Changing a nanobody against a RidA family protein

The target is a RidA family protein from Alphaproteobacteria: MPETRAPENGKAEHRKHRTGSPFEQAAAYSRAVRKGQFVYVSGTTGYDYAAMEMPADVADQARNCLTTIAASLAALDASMSDIVQARYYVTKPEYFETVAPVLAEYLGGIDPAATMIVCDLIRPEMLIEIEVTAQLDQEKA

The starting binder is a nanobody, numbered sequentially rather than by an antibody scheme: EVQLVESGGGLVQAGESLRLSCAASGSISDFSIAGWYRQPPGKQREGVAAIYFFGITDYAESVKGRFAISKANAKNTVYLQMNSLRPEDTAVYYCKVLLGTTSYWGQGTQVTVSS

All structures and binding outcomes here are computed predictions, and none has been measured.

What happens when the binder takes K96F and L98I, both in CDR3?

Result: The predicted effect is strongly negative. In the starting binder, K96 forms a salt bridge with target E53, hydrogen bonds to the backbone of target A51 and rests against target M52, while L98 lies against target Y47 and E53. Phenylalanine cannot supply those polar bonds, which may contribute, but the variant has no reliable placement to inspect. The starting binder remains the working design.

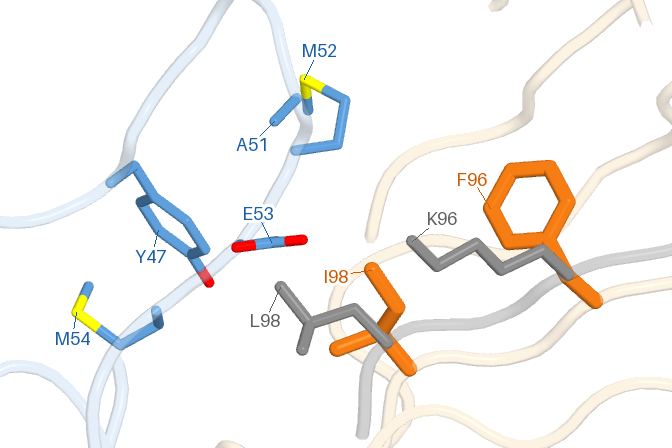
Binder changes K96F and L98I, with old side chains in gray, new ones in orange and target Y47, A51, M52, E53 and M54 in blue. Only one of the repeated predictions is pictured each time, with dashes for its possible hydrogen bonds; only those that persist from model to model count as bonds in the text.

How does the binder fare with S29Y in CDR1, T57Y in CDR2 and K96W in CDR3?

Result: These changes have a negative predicted effect and are dropped. Binder S29 and T57 only graze target R123 and Q25, respectively, so the clearest sacrifice is the lysine's pairing with target E53. Where the new rings would sit is uncertain, and any of them could share the blame.

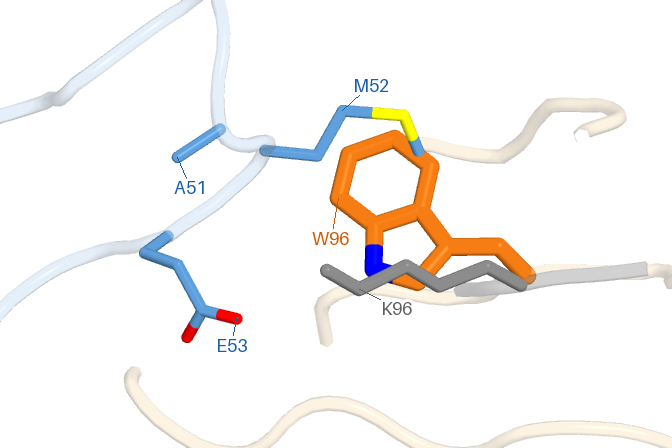
K96W laid onto the earlier design's pose, beside target A51, M52 and E53.

What if I33W in CDR1 accompanies K96F?

Result: The prediction is strongly negative, and neither change stays. Binder I33 and K96 both touch target M52 in the working design. Two aromatic rings might crowd that methionine while leaving target E53 without its charged partner, though the modelled complex is too uncertain to confirm this.

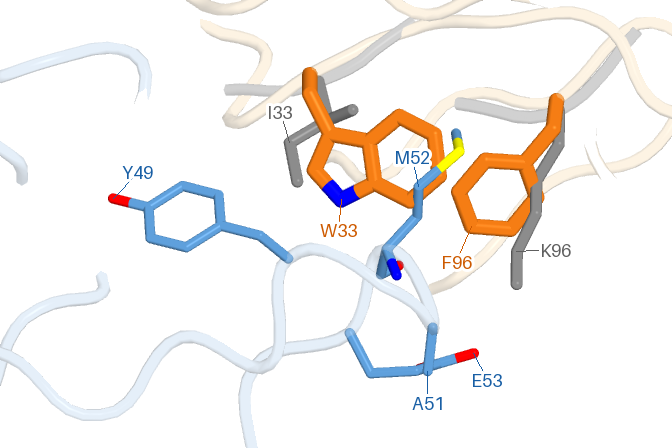
I33W and K96F overlaid on the earlier pose, with target Y49, A51, M52 and E53.

What comes of S32T in CDR1 with A50K and F53Y in CDR2?

Result: The predicted effect is about neutral, so the working design stands. Like the serine, binder T32 touches target Y47 and hydrogen bonds to target E125, and it adds a bond to target R123. Binder K50 reaches farther than alanine, bonding to the backbone of target Y49 and A50. However, binder Y53 loses the phenylalanine's contacts with target Y47 and I122, so gains and losses may cancel.

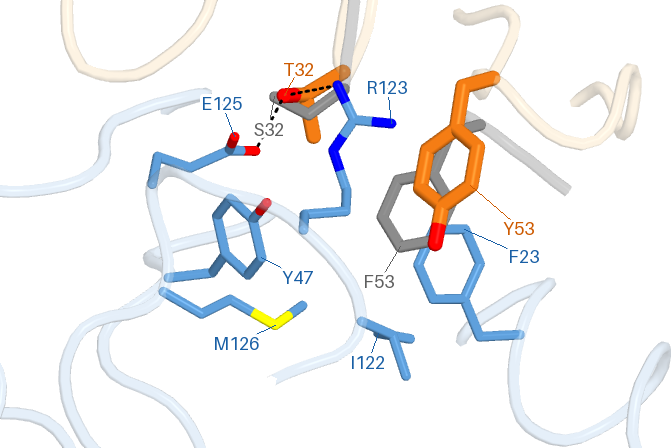
F53Y and S32T among target F23, Y47, I122, R123, E125 and M126.

What do D30G in CDR1 and K96S do together?

Result: Their predicted effect is negative, and both are discarded. Binder D30 bonds to target R123 through its backbone, which glycine could still do, although it may loosen the loop. Serine has neither the reach nor the charge that K96 offers target E53. No dependable complex emerges, so both explanations are tentative.

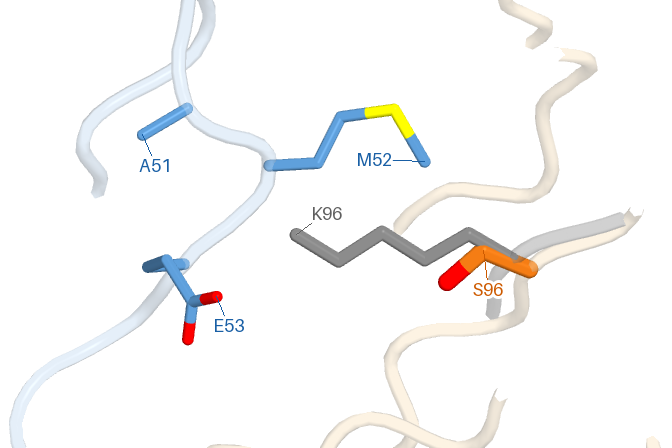
K96S placed on the earlier pose, near target A51, M52 and E53.

What does L98I do on its own?

Result: It is negative in the prediction, so leucine stays. Binder L98 sits against target Y47 and E53, whereas the isoleucine variant cannot be placed with confidence. The two side chains are equal in size but branch at different carbons, suggesting that shape matters here as well as hydrophobicity.

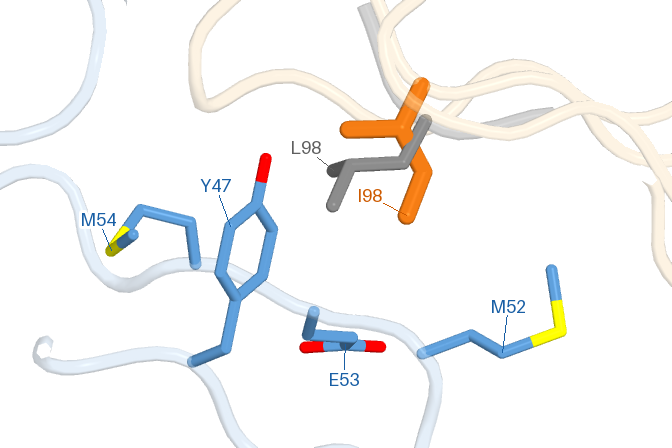
L98I beside target Y47, M52, E53 and M54.

How about F31W in CDR1 with A50V in CDR2?

Result: The pair has a negative predicted effect and is left behind. Binder F31 only brushes target R123, and binder A50 is similarly marginal against target M52. Both replacements add bulk, but these faint contacts do not explain the outcome, and the new arrangement is unresolved.

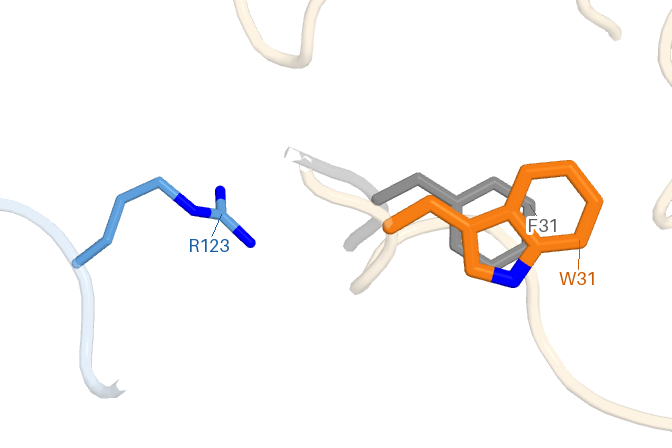
F31W near target R123.

What follows from G100L and T101S in CDR3?

Result: The prediction is essentially unchanged, and the working design is retained. Binder L100 reaches target P124 and E125, where glycine made little contact. Binder T101 lies along target M54, P55 and A56, and serine keeps the A56 contact while bonding to the backbone of the other two. Extra contacts evidently need not improve predicted binding.

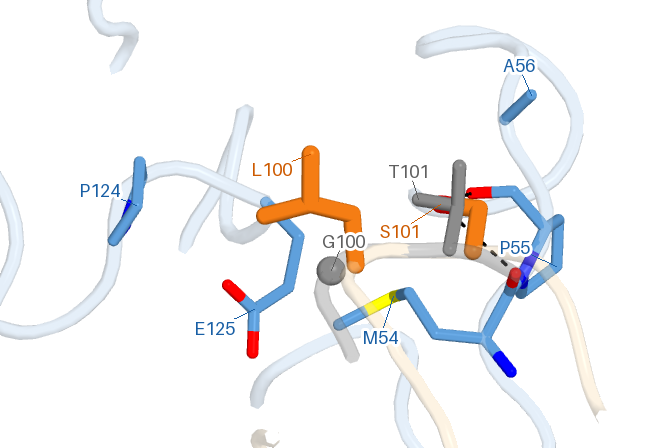
G100L and T101S with target M54, P55, A56, P124 and E125.

What happens when the binder combines A50V with L98I?

Result: The predicted effect is negative, and the design is set aside. The changes alter a light touch on target M52 and the leucine's fit against target Y47 and E53, leaving no trustworthy view of the new contacts. L98I is already unfavorable alone, and valine does not rescue it.

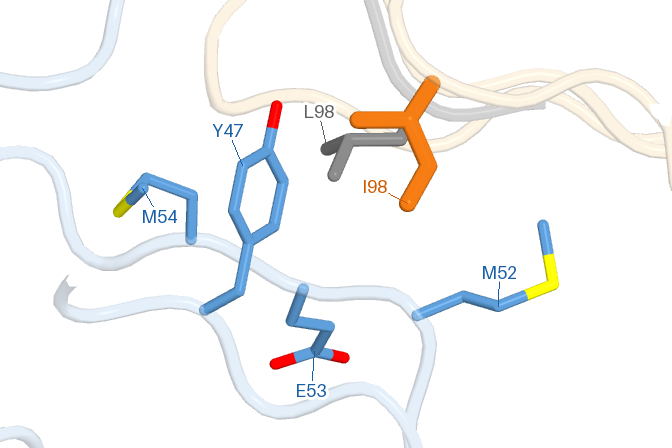
L98I, from the design that also carries A50V, with target Y47, M52, E53 and M54.

How do A34Y in CDR1 and G100K in CDR3 affect the design?

Result: A strongly negative predicted effect rules the pair out. Binder A34 scarcely meets target M52, and binder G100 skims target M54 and E125. Lysine might seem a match for that glutamate, but no reliable structure supports such a pairing. Tyrosine may be too large for the alanine's place, though the changes cannot be separated.

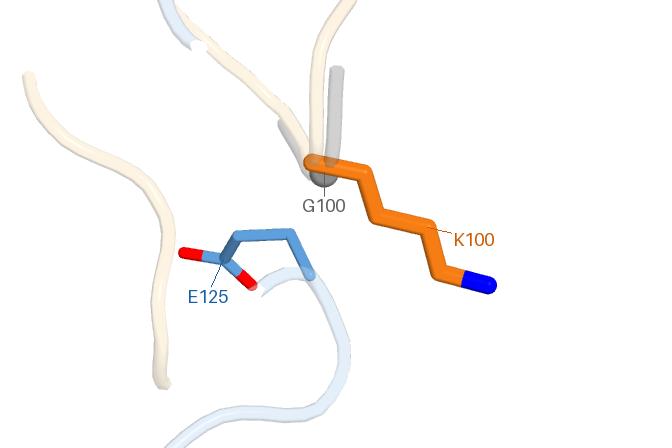
G100K superimposed on the earlier pose, near target E125.

What if neighboring CDR2 rings trade places through Y52F and F53Y?

Result: The predicted effect is positive, and this becomes the working design. Binder F52 keeps the tyrosine's contacts with target P22 and Y49 and adds target F23. Binder Y53 still meets target F23, Y47 and R123, exchanges target I122 for M126, and hydrogen bonds to target Y49. In CDR1, S32 and the backbone of F31 gain bonds to target R123.

Moving the hydroxyl may suit this aromatic patch by adding a polar bond while preserving ring contacts. The credit belongs to the pair, especially as F53Y also appeared in a neutral design.

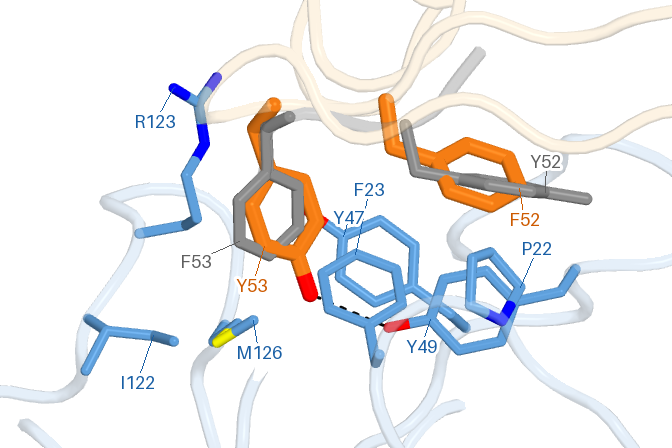
Y52F and F53Y among target P22, F23, Y47, Y49, I122, R123 and M126.

What is the effect of adding G35W in CDR1 and F54Y in CDR2?

Result: It is predicted to be roughly neutral, and neither is carried forward. Where glycine hardly reached target M52, binder W35 contacts and hydrogen bonds to both target Y47 and M52. Binder Y54, however, largely gives up the phenylalanine's contact with target I122. The binder also shifts and loses the backbone bonds from its D30 and F31 to target R123, perhaps offsetting the gains.

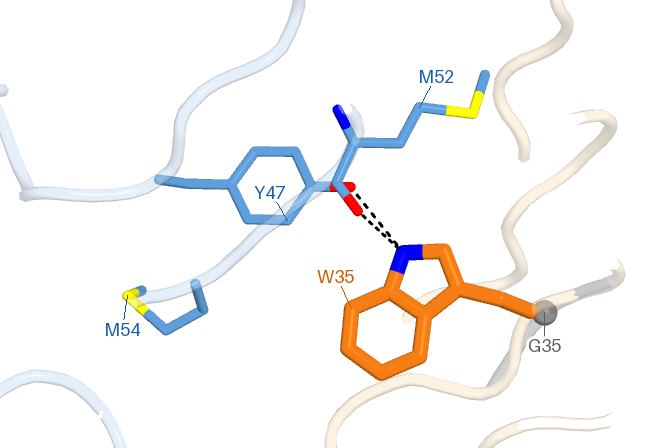
G35W with target Y47, M52 and M54, the old binder laid onto the new pose.

How does the working design respond to Y53L alone?

Result: The change is predicted to be negative, so tyrosine stays. Leucine still touches target F23 and R123 but loses target Y47 and M126, along with the bond to target Y49. Bonds from binder F31 and S32 to target R123 also disappear, as does the one from S32 to target E125. The tyrosine appears both to fill this site and to support the CDR1 contacts nearby.

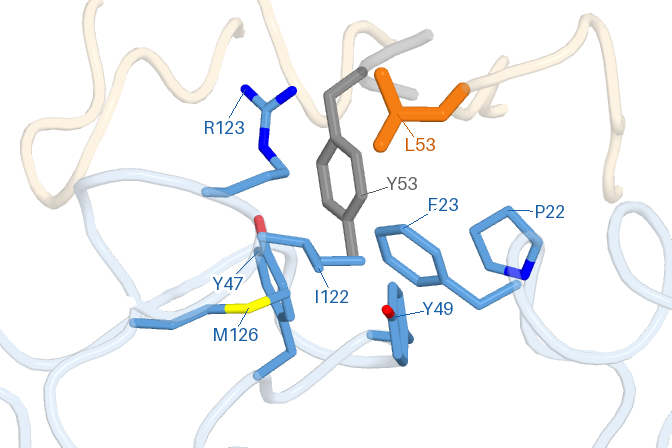
Y53L among target P22, F23, Y47, Y49, I122, R123 and M126.

What does T57D in CDR2 do?

Result: Its predicted effect is positive, and it joins the working design. Binder T57 only grazes target P22, and the aspartate has no consistent target partner. Elsewhere, binder A50 and D58 gain contact with target F23, and binder Y53 with target I122. Binder F52 and I56 let go of target P22, and I56 also leaves target F23. An indirect adjustment of the loop is possible, but the contacts give no clear explanation.

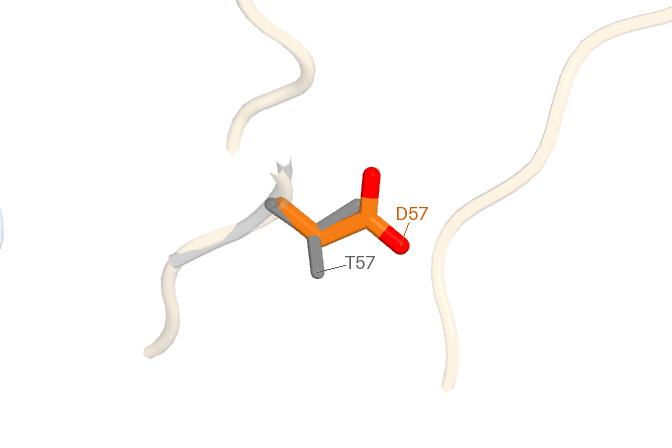
T57D with the old binder laid onto the new pose and no target residue close enough to be drawn.

What happens with I33P in CDR1 plus F52M and Y53F in CDR2?

Result: The outcome is a strongly negative prediction, and all three are rejected. In the working design, binder I33 touches target Y49 and M52, binder F52 meets target F23 and Y49, and binder Y53 lies against target Y47, I122, R123 and M126. Proline restricts the backbone, methionine removes a ring, and phenylalanine removes a hydroxyl. Any of these could matter, and the variant's position on the target is unclear.

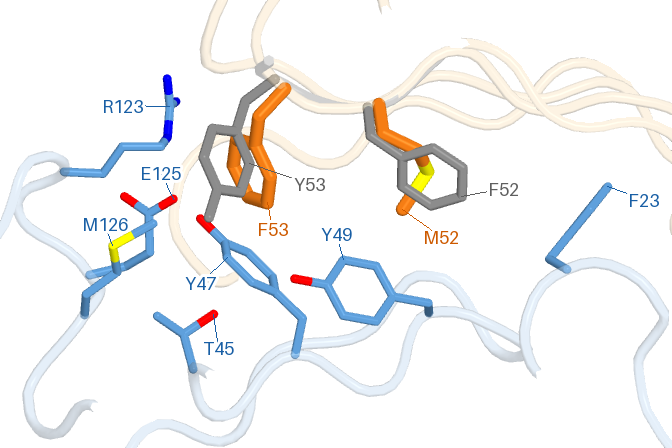
F52M and Y53F laid onto the earlier pose, with target F23, T45, Y47, Y49, R123, E125 and M126.

How does Y53Q fare alongside L98W?

Result: Together they have a strongly negative predicted effect, leaving the working design as it is. Glutamine can hydrogen bond but lacks the broad ring that binder Y53 sets against target Y47 and M126. Tryptophan may overfill the leucine's place beside target Y47, M52 and E53. Both ideas fit the earlier single changes at these positions, though this variant yields no dependable contacts.

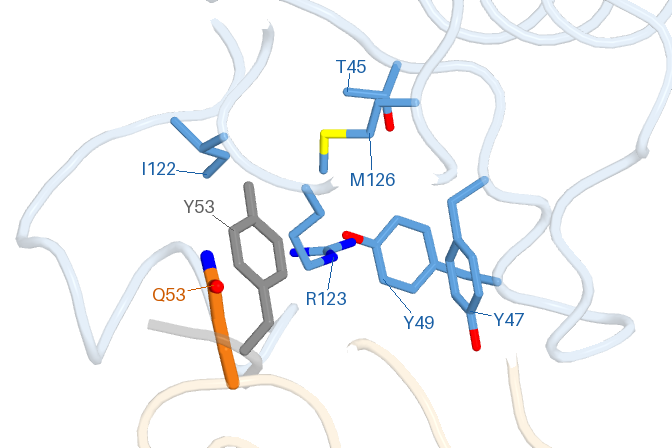
Y53Q beside target T45, Y47, Y49, I122, R123 and M126.

What comes of S29D and F31A in CDR1 with D58N in CDR2?

Result: The predicted effect is positive, and all three enter the working design. Binder position 29 has no lasting target contact before or after, and position 31 still only brushes target R123. Binder N58 trades the aspartate's contact with target F23 for a hydrogen bond to the backbone of target Y49.

The binder also shifts, moving its I33 from target M52 to target Y47 and E53, while its S32 leaves target Y47 and settles against target E125. Asparagine's ability to donate a hydrogen bond may help, but no design tests it separately.

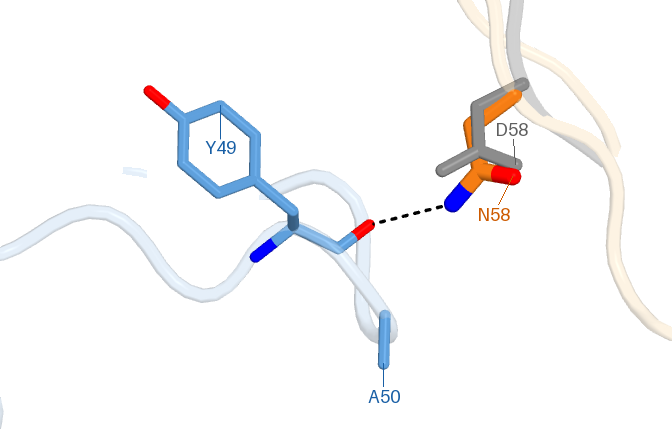
D58N near target Y49 and A50, with the old binder laid onto the new pose.

Which design comes out best overall?

It carries S29D, F31A, Y52F, F53Y, T57D and D58N. Their combined predicted effect is strongly positive relative to the start, and the interface is modelled with confidence.

Its sequence is: EVQLVESGGGLVQAGESLRLSCAASGSIDDASIAGWYRQPPGKQREGVAAIFYFGIDNYAESVKGRFAISKANAKNTVYLQMNSLRPEDTAVYYCKVLLGTTSYWGQGTQVTVSS

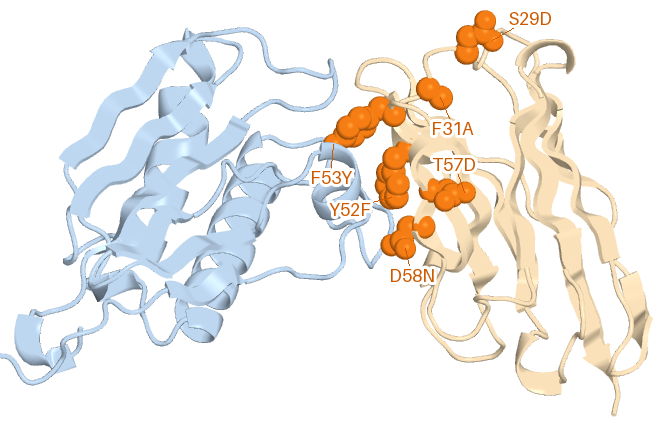
The whole final complex, with the target pale blue, the binder pale orange and side chains that differ from the start as orange spheres.

What does this target want from a binder?

The predictions favor aromatic side chains at binder positions 52 and 53, facing target F23, Y47 and Y49. Phenylalanine followed by tyrosine is the best pairing tried, with Y53 also reaching target R123 and M126. Nearby, they favor keeping hydrophobic I56 against target P22 and F23, with aspartate at 57 and, as part of a group of changes, asparagine at 58.

In CDR1, the favored design uses the backbone of D30 and a small polar S32 to bond to target R123, with S32 also bonding to target E125. Binder I33 supplies a hydrophobic contact with target Y47, while framework Y37 and the binder's small A50 meet target M52.

In CDR3, the predictions favor leucine at 98, which ends up against target M54 and E125. They also support keeping lysine at 96, with less certainty: every design replacing it fares worse, but each carries other changes, and K96 is not among the final design's main contacts.

The clearest changes to avoid are L98I and Y53L, each unfavorable alone. Combinations that put large rings at binder positions 33, 34, 96 or 98 also do poorly. Added contacts from positions 35, 50 and 100 come with no net predicted gain, so a new contact is best judged together with what happens across the rest of the interface.